# Designing a nanobody against a Bacteroides DUF4406 domain-containing protein

Target, the DUF4406 domain-containing protein: MNKSVYISLPITGIPHQYVKRKSDLIKKALKQKGYIPISPLEISPEPDKPISYYMGRDIMALLECQAVFFCRGWEKSNGCLLEYHAAQIYGLELIFEEGTEKSLEKVQNAFCSHCGSASVCNRHTQLRGGCQSLLLFTFKVEEALWNK

Starting nanobody, numbered sequentially along the chain: QVQLVESGGGSVQAGGSLRLSCAASGRTSSIHLMAWFRQAPGKERENVAVINADDGFLYYAESVKGRFTISRDNAKNTVYLQMNSLKPEDTAVYYCAARVNRYGRHVTEDTYDYWGQGTQVTVSS

Here is the predicted structure of the unmutated complex.
């Protein structure tokens, strides 16, 4: 069974004709390597839904794939960053467009710098290239109720 | 309701520079995208640059990449287009546009909700 690969590419703010052309080129390249490409442009049939609806369906489709292909510019797109972290957390194979390796390093370093735990966090060294700083966010919800 | 007012257009010699401004007023907190378009005589209007107000993502048309820079002053709700190394082919009316609608996946000219009146840019050889 051929591996399915979700295509993570920036969409918002980019003229549709350019996004479609890029998606079609990536699909062709992935098919030539024996993958089954999944493009976000083909996932949702409804034309008039909120952007959050499309993003939710994209994440559903991504999580059914074996790998994610990240296009140039992904590190500056909120949608692609969400897809990257979902793929990282769920252990999907990460494939990057040639020339974006420095962008991956920047994203990883920025995320670790934000959490402040990089020097003592063994998750950086033991996980598949990812920091689980989302697990470091704790919600202090009801301490005042506890003391009553 | 959003109102857009462009300024900074004019005439310049090839190789020169101009900076366009687009001041947004009204319900500006709802703006999702700000863009510059241009229309040369006898040509269709084309998207030149876009800035995404949510994440800062930038788009440039291939014909202006490396010469034009879009930027935003968040405090003033103003978007700029810095145009360097101008060519006669850059001669056009430049329009500022804003999109507040967060529905639909595709971005086309028709998805921008508010438009300025345009400012003329003329580049002589």
């Amino acid at each position: 069974m051929n591996k399915s690969v979700y295509i993570s590419l920036p969409i918002t703010g980019i003229p549709h004709q350019y996004v479609k052309r890029k998606s079609d080129l990536i699909k062709k390249a992935l098919k030539q390597k024996g993958y089954i490409p999944i493009s976000p442009l083909e996932i949702s049939p409804e034309p008039d839904k909120p952007i959050s609806y499309y993003m939710g369906r994209d994440i559903m489709a991504l999580l059914e794939c074996q790998a994610v292909f990240f296009c140039r510019g992904w590190e500056k797109s909120n949608g692609c960053l969400l897809e990257y972290h979902a793929a990282q957390i769920y252990g999907l194979e990460l494939i990057f467009e040639e020339g974006t390796e420095k962008s991956l390093e920047k994203v990883q370093n920025a995320f670790c710098s934000h959490c402040g735990s990089a020097s003592v966090c063994n998750r950086h060294t033991q996980l598949r290239g990812g920091c689980q700083s989302l697990l470091l966010f704790t919600f202090k919800v009801e301490e005042a109720l506890w003391n009553k | 309701q959003v109102q857009l007012v462009e300024s900074g257009g004019g005439s310049v010699q090839a190789g020169g520079s101009l900076r366009l401004s687009c001041a947004a007023s009204g319900r500006t907190s709802s703006i999702h995208l700000m863009a510059w378009f241009r229309q040369a005589p006898g040509k269709e209007r084309e998207n030149v640059a876009v800035i995404n107000a949510d994440d800062g993502f930038l788009y440039y048309a291939e014909s202006v990449k490396g010469r034009f820079t879009i930027s935003r002053d968040n405090a003033k709700n103003t978007v700029y287009l810095q145009m360097n190394s101008l060519k006669p082919e850059d001669t056009a009316v430049y329009y500022c546009a804003a999109r507040v609608n967060r529905y639909g996946r595709h971005v086309t000219e028709d998805t921008y909700d508010y438009w300025g009146q345009g400012t003329q840019v003329t580049v002589s050889s």

Every structure and binding outcome here is a computational prediction, not a measurement.

## Mutant 1

Problem: Does changing the binder's leucine 33 to methionine (CDR1) and glycine 104 to proline (CDR3) strengthen, weaken or preserve predicted binding?

Solution: It weakens it greatly, by this estimate. Leu33 lay against target Gly13, and Gly104 shared a backbone hydrogen bond with target Lys49. The mutant cannot be placed reliably. Proline's rigid ring and missing amide hydrogen may disrupt that pairing, though either substitution could be responsible.

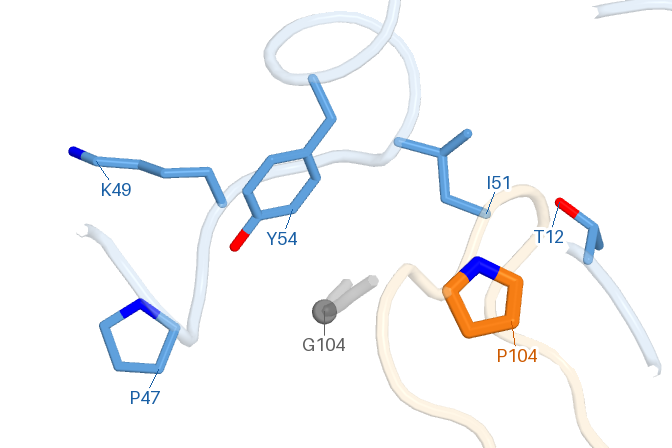
Glycine 104 to proline, overlaid on the earlier pose near target Pro47, Lys49 and Ile51, with the old side chain gray, the new orange and target residues blue. In every panel, a dashed line is a polar contact in that particular model; the discussion ignores those that don't recur across predictions.

## Mutant 2

Problem: Would you expect asparagine 101 to lysine, in the binder's CDR3, to destabilise the complex?

Solution: Yes, the complex is likely destabilised. Asn101 had no lasting hold on the target, yet with lysine the pose becomes uncertain. The contacts do not explain this.

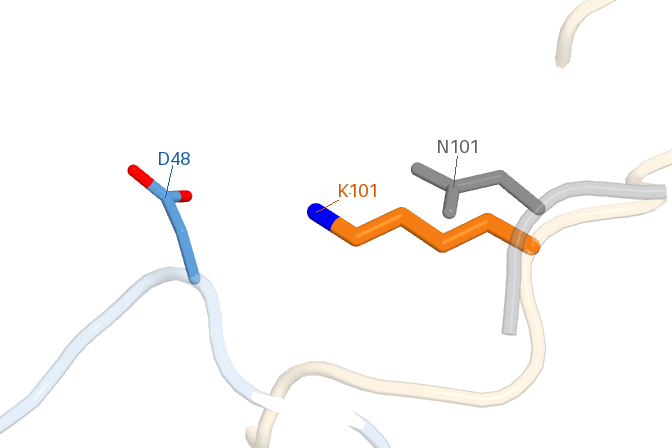
Asparagine 101 to lysine, overlaid on the earlier pose near target Asp48.

## Mutant 3

Problem: With phenylalanine 57 to tryptophan (CDR2) and arginine 102 to phenylalanine (CDR3), does the binder lose or gain predicted affinity?

Solution: It loses a great deal. Phe57 rested against target Pro10, Ile14, Lys76 and Ser77, while Arg102 paired its backbone with target Ile51. No dependable pose emerges. The larger rings might fit poorly, but their effects cannot be separated.

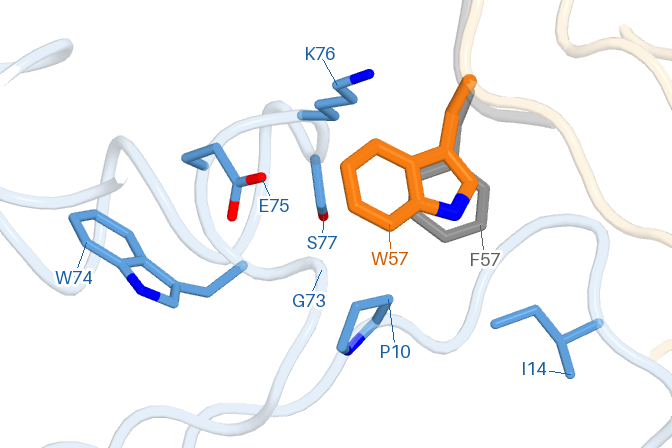
Phenylalanine 57 to tryptophan, overlaid on the earlier pose near target Pro10, Ile14, Lys76 and Ser77.

## Mutant 4

Problem: What is your estimate for the binder's arginine 102 to valine alone: stronger, weaker or unchanged binding?

Solution: Weaker, by this prediction, and the pose is unresolved. Valine could in principle keep the backbone bond to target Ile51. Since both hydrophobic replacements appear in poorer mutants, arginine's flexibility or charge may matter to the loop.

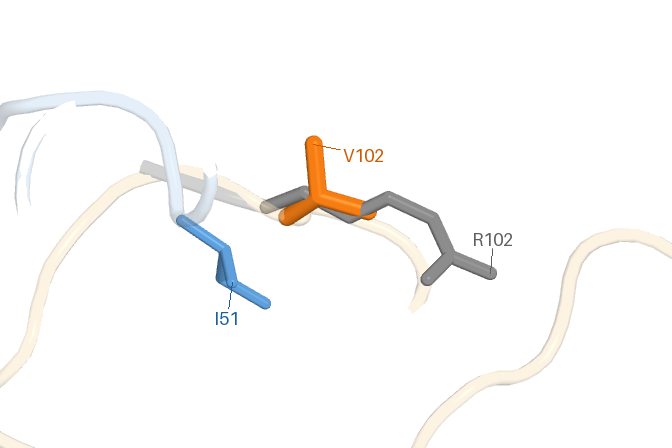
Arginine 102 to valine, beside target Ile51.

## Mutant 5

Problem: Should arginine 99 to histidine and histidine 106 to tyrosine, both in the binder's CDR3, destabilise the complex?

Solution: No, the complex is likely stabilised, and this becomes the best design so far. His106 touched and hydrogen-bonded to target His16. Tyr106 still touches His16, but also reaches target Leu41, Pro45 and Pro47 and hydrogen-bonds to the backbone of Leu41 and Ser44. Elsewhere, binder Arg102 settles against target Ile51, and binder Val107 against target Gly13.

A longer ring tipped with a hydroxyl seems suited to this mix of nonpolar surface and exposed backbone. Position 99 makes no consistent contact either way, although an indirect contribution remains possible.

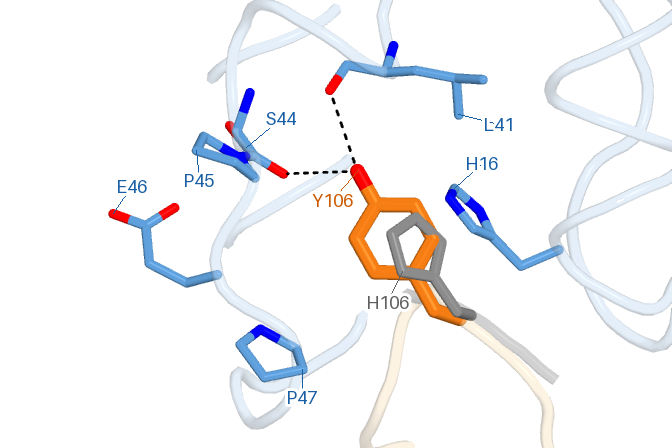
Histidine 106 to tyrosine, among target His16, Leu41, Ser44, Pro45 and Pro47.

## Mutant 6

Problem: Is affinity predicted to fall or rise with histidine 32 to asparagine and leucine 33 to isoleucine, in the binder's CDR1?

Solution: It falls sharply. His32 leaned on target Thr12 and Ile51, and Leu33 on target Gly13. The mutant finds no convincing placement. A smaller polar residue beside a differently branched one may fit this surface less well.

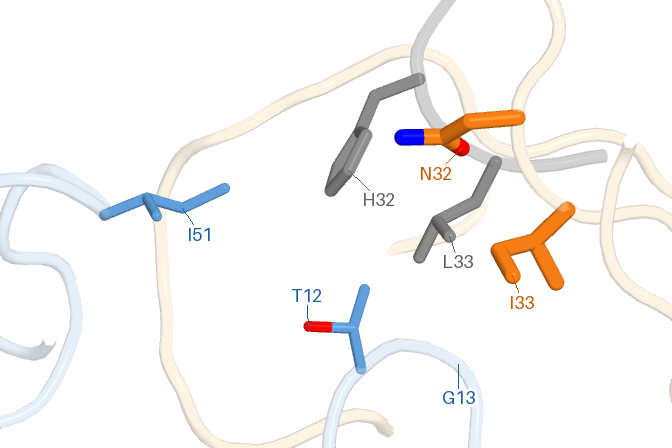
Histidine 32 to asparagine and leucine 33 to isoleucine, near target Thr12, Gly13 and Ile51.

## Mutant 7

Problem: Do the binder substitutions histidine 32 to asparagine and valine 107 to threonine (CDR3) strengthen, weaken or preserve binding?

Solution: They weaken it, by this estimate. Val107 touched target Gly13, whereas Thr107 touches and hydrogen-bonds to the backbone of both Gly13 and Ile14. However, Asn32 gives up target Thr12 and Ile51, and the pose shifts. Binder Asn52 gains a bond to target Lys76, while binder Asp55 loses target Asn78. New hydrogen bonds need not mean a better interface overall.

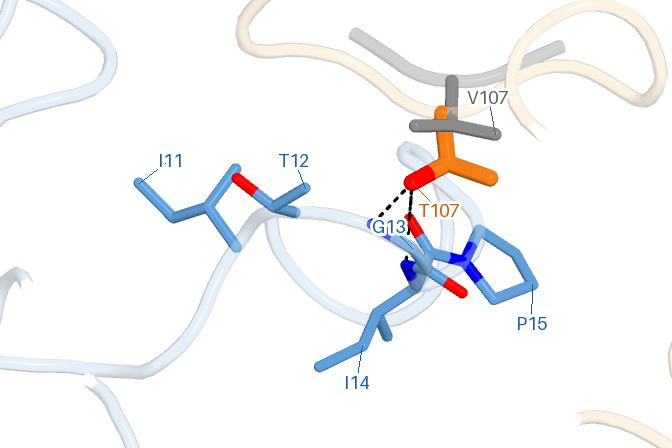
Valine 107 to threonine, beside target Gly13 and Ile14.

## Mutant 8

Problem: Would you expect the binder's aspartate 55 to histidine (CDR2) and tyrosine 106 to histidine to destabilise the complex?

Solution: Yes, probably severely. Asp55 hydrogen-bonded to the backbone of target Asn78, and Tyr106 to that of target Leu41 and Ser44. The model now settles on no clear pose. Histidine's shorter reach at 106 plausibly contributes, but position 55 may too.

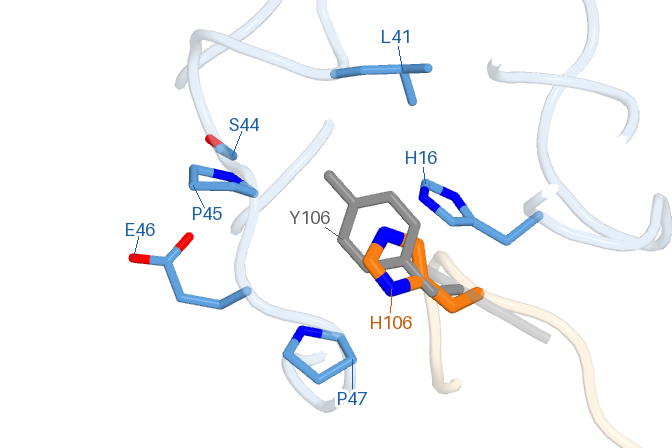
Tyrosine 106 to histidine, among target His16, Leu41, Ser44 and Pro45.

## Mutant 9

Problem: Does the binder lose or gain predicted affinity with arginine 105 to lysine and tyrosine 106 to methionine, both in CDR3?

Solution: It loses heavily, and its placement is uncertain. Arg105 lay along target Ile11 and Tyr54, hydrogen-bonded to the backbone of target Pro40 and formed a salt bridge with target Asp58. Lysine keeps the charge but lacks arginine's flat, multi-donor tip, and methionine lacks tyrosine's ring and hydroxyl. Either loss could matter.

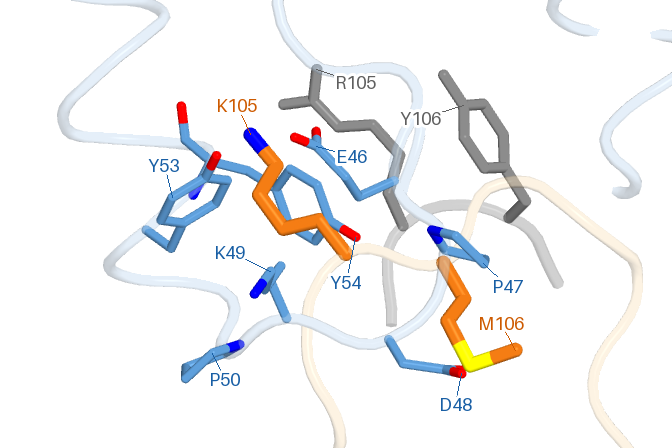
Arginine 105 to lysine and tyrosine 106 to methionine, overlaid on the earlier pose near target Pro47, Asp48 and Tyr54.

## Mutant 10

Problem: How would you estimate binding after the binder's aspartate 55 to tyrosine and arginine 105 to valine: stronger, weaker or unchanged?

Solution: Much weaker, by this prediction, with no trustworthy pose. Short, neutral valine cannot replace the salt bridge to target Asp58, a plausible cause. Bulky tyrosine may also disturb the contact with target Asn78.

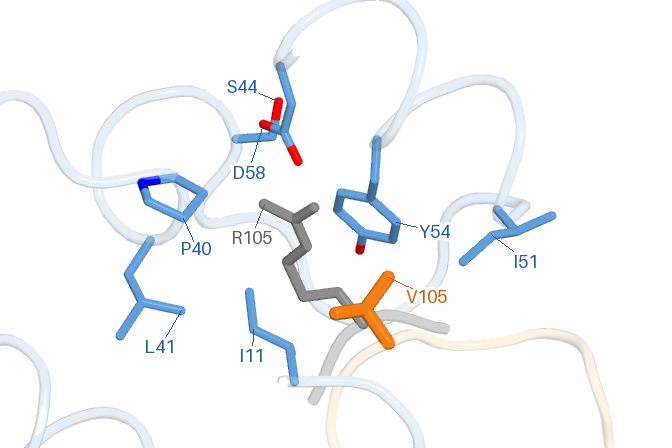
Arginine 105 to valine, among target Ile11, Pro40, Tyr54 and Asp58.

## Mutant 11

Problem: Are the binder's serine 29 to phenylalanine (CDR1) and phenylalanine 57 to aspartate likely to destabilise the complex?

Solution: No, it is likely stabilised, and both substitutions are carried forward. Phe57 touched target Pro10, Ile14, Gly73, Lys76 and Ser77, yet Asp57 holds nothing consistently, nor does either residue at 29.

The pose shifts instead. Binder His32 meets target Gly13 and leaves Ile51, binder Val50 moves from target Gly13 to Pro15, and framework Glu62 of the binder reaches target Arg21. The gain may come from this reseating, which cannot be assigned to one substitution.

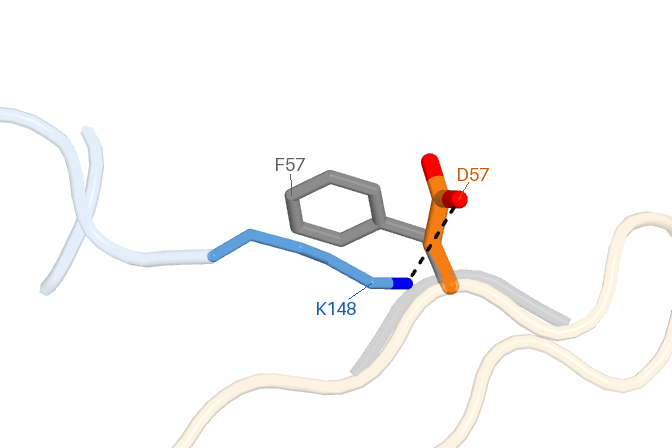
Phenylalanine 57 to aspartate near target Lys148, with the old binder overlaid on the new pose.

## Mutant 12

Problem: Against the best design so far, do the binder's leucine 33 to isoleucine and tyrosine 59 to methionine (CDR2) lower or raise predicted affinity?

Solution: They lower it greatly. Met59 keeps tyrosine's partners, target Ile14, Pro15 and Tyr18. Position 33 switches from target Pro15 to Gly13, which binder His32 no longer touches. Such modest changes hardly explain so large a drop, though a flexible chain may cover this patch less well than a ring.

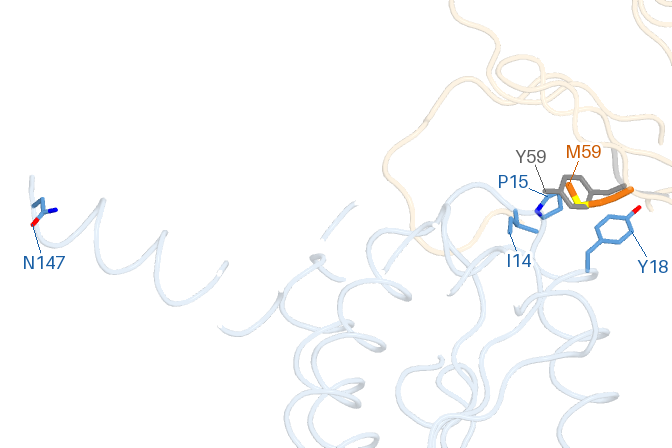
Tyrosine 59 to methionine, beside target Ile14, Pro15 and Tyr18.

## Mutant 13

Problem: Does the binder's tyrosine 59 to alanine strengthen, weaken or preserve binding?

Solution: It weakens it greatly, by this estimate, leaving the pose in doubt. This substitution isolates position 59. A methyl group cannot span target Ile14, Pro15 and Tyr18, so tyrosine's broad face probably helps seat the binder.

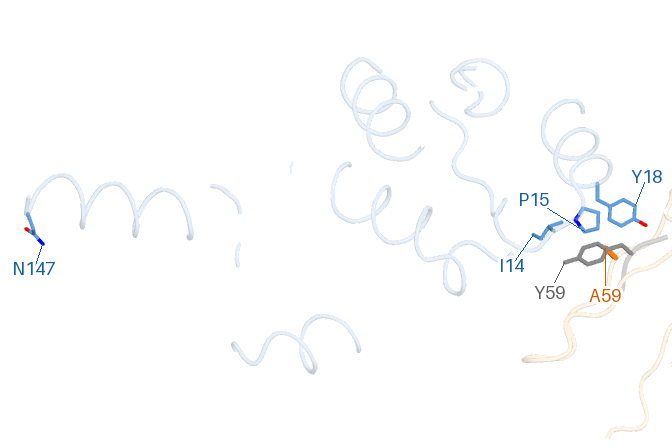
Tyrosine 59 to alanine, beside target Ile14, Pro15 and Tyr18.

## Mutant 14

Problem: Would you expect the binder's glycine 104 to lysine to destabilise the complex?

Solution: No, it is likely stabilised, and Lys104 joins the best design so far. Gly104 by now only grazed target Thr12 and Gly13. Lys104 forms a salt bridge with target Asp48 and a backbone hydrogen bond with Gly13. Unlike the earlier proline, lysine keeps its amide hydrogen while supplying a complementary charge, which probably explains the gain.

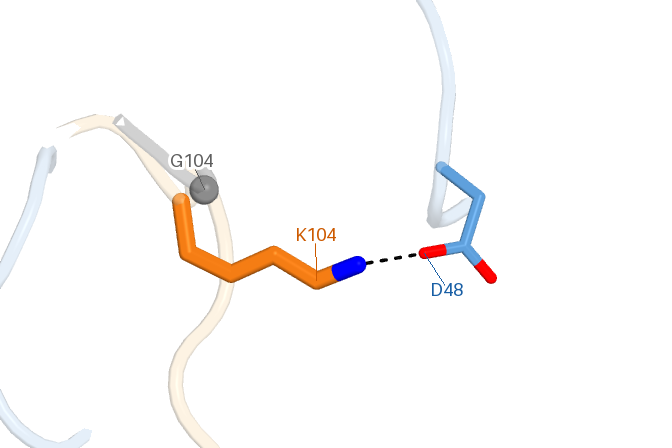
Glycine 104 to lysine, beside target Asp48.

## Mutant 15

Problem: With valine 50 to glycine (CDR2) and arginine 105 to leucine, does the binder lose or gain predicted affinity?

Solution: It loses substantially. Gly50 drops valine's contact with target Pro15. Leu105 keeps target Ile11 and Tyr54 and adds Thr12, but forfeits the salt bridge to Asp58. A new bridge from binder Asp55 to target Lys76 does not compensate. Nonpolar contact alone seems insufficient at 105, although Gly50 may share the blame.

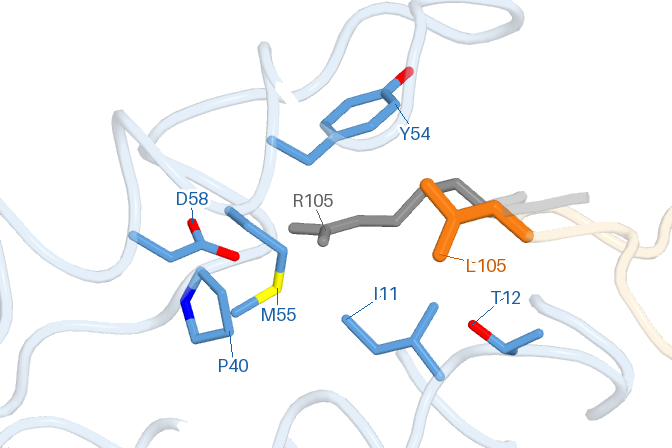
Arginine 105 to leucine, among target Ile11, Thr12, Tyr54 and Asp58.

## Mutant 16

Problem: Do the binder's histidine 32 to leucine and asparagine 101 to lysine strengthen, weaken or preserve binding?

Solution: They strengthen it, by this estimate, and both are kept. His32 hydrogen-bonded to the backbone of target Gly13, which Leu32 only brushes. Lys101, like asparagine, has no lasting partner. Binder Leu33 and Asn47 lose contacts, but binder Tyr103 now nestles against target Thr12, Ile51 and Tyr54, suggesting an indirect gain through CDR3. Lys101 was unfavourable alone in mutant 2, so its effect may depend on its surroundings, or Leu32 may outweigh it.

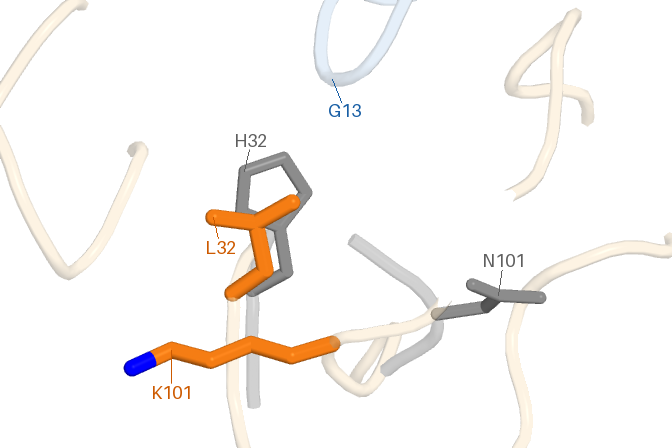
Histidine 32 to leucine and asparagine 101 to lysine, with target Gly13.

## What the target wants

The best design overall is mutant 16: QVQLVESGGGSVQAGGSLRLSCAASGRTFSILLMAWFRQAPGKERENVAVINADDGDLYYAESVKGRFTISRDNAKNTVYLQMNSLKPEDTAVYYCAAHVKRYKRYVTEDTYDYWGQGTQVTVSS

It carries Phe29, Leu32, Asp57, His99, Lys101, Lys104 and Tyr106. It is predicted to bind far better than the start, with a confidently modelled interface.

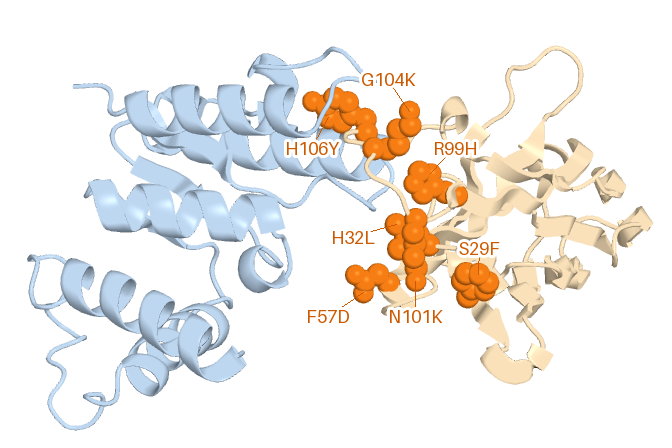
The final complex, with the target pale blue, the binder pale orange and side chains that differ from the start as orange spheres.

The predictions favor an interface led by the binder's CDR3. It uses positive side chains, Lys104 and Arg105, for target Asp48 and Asp58. Aromatic Tyr103 covers target Thr12, Ile51 and Tyr54, while Tyr106 lies against target Ile11, His16, Leu41 and Pro45 and bonds to the backbone of Ser44. Small, nonpolar Val107 follows target Gly13 to Pro15 and pairs backbones with His16, which binder Thr108 also touches.

Outside CDR3, they favor the binder's nonpolar Val50 on target Pro15, a broad ring at 59 over target Ile14, Pro15 and Tyr18, and acidic Glu62 opposite target Arg21, although binder Lys65 leaves a like charge nearby.

They disfavor stripping the ring from binder position 59 and, at least in the starting pose, making 102 hydrophobic. Replacing the binder's Leu33, Asp55, Arg105 or Tyr106, or introducing Asn32 or Pro104, also looks risky, though that evidence comes only from paired substitutions.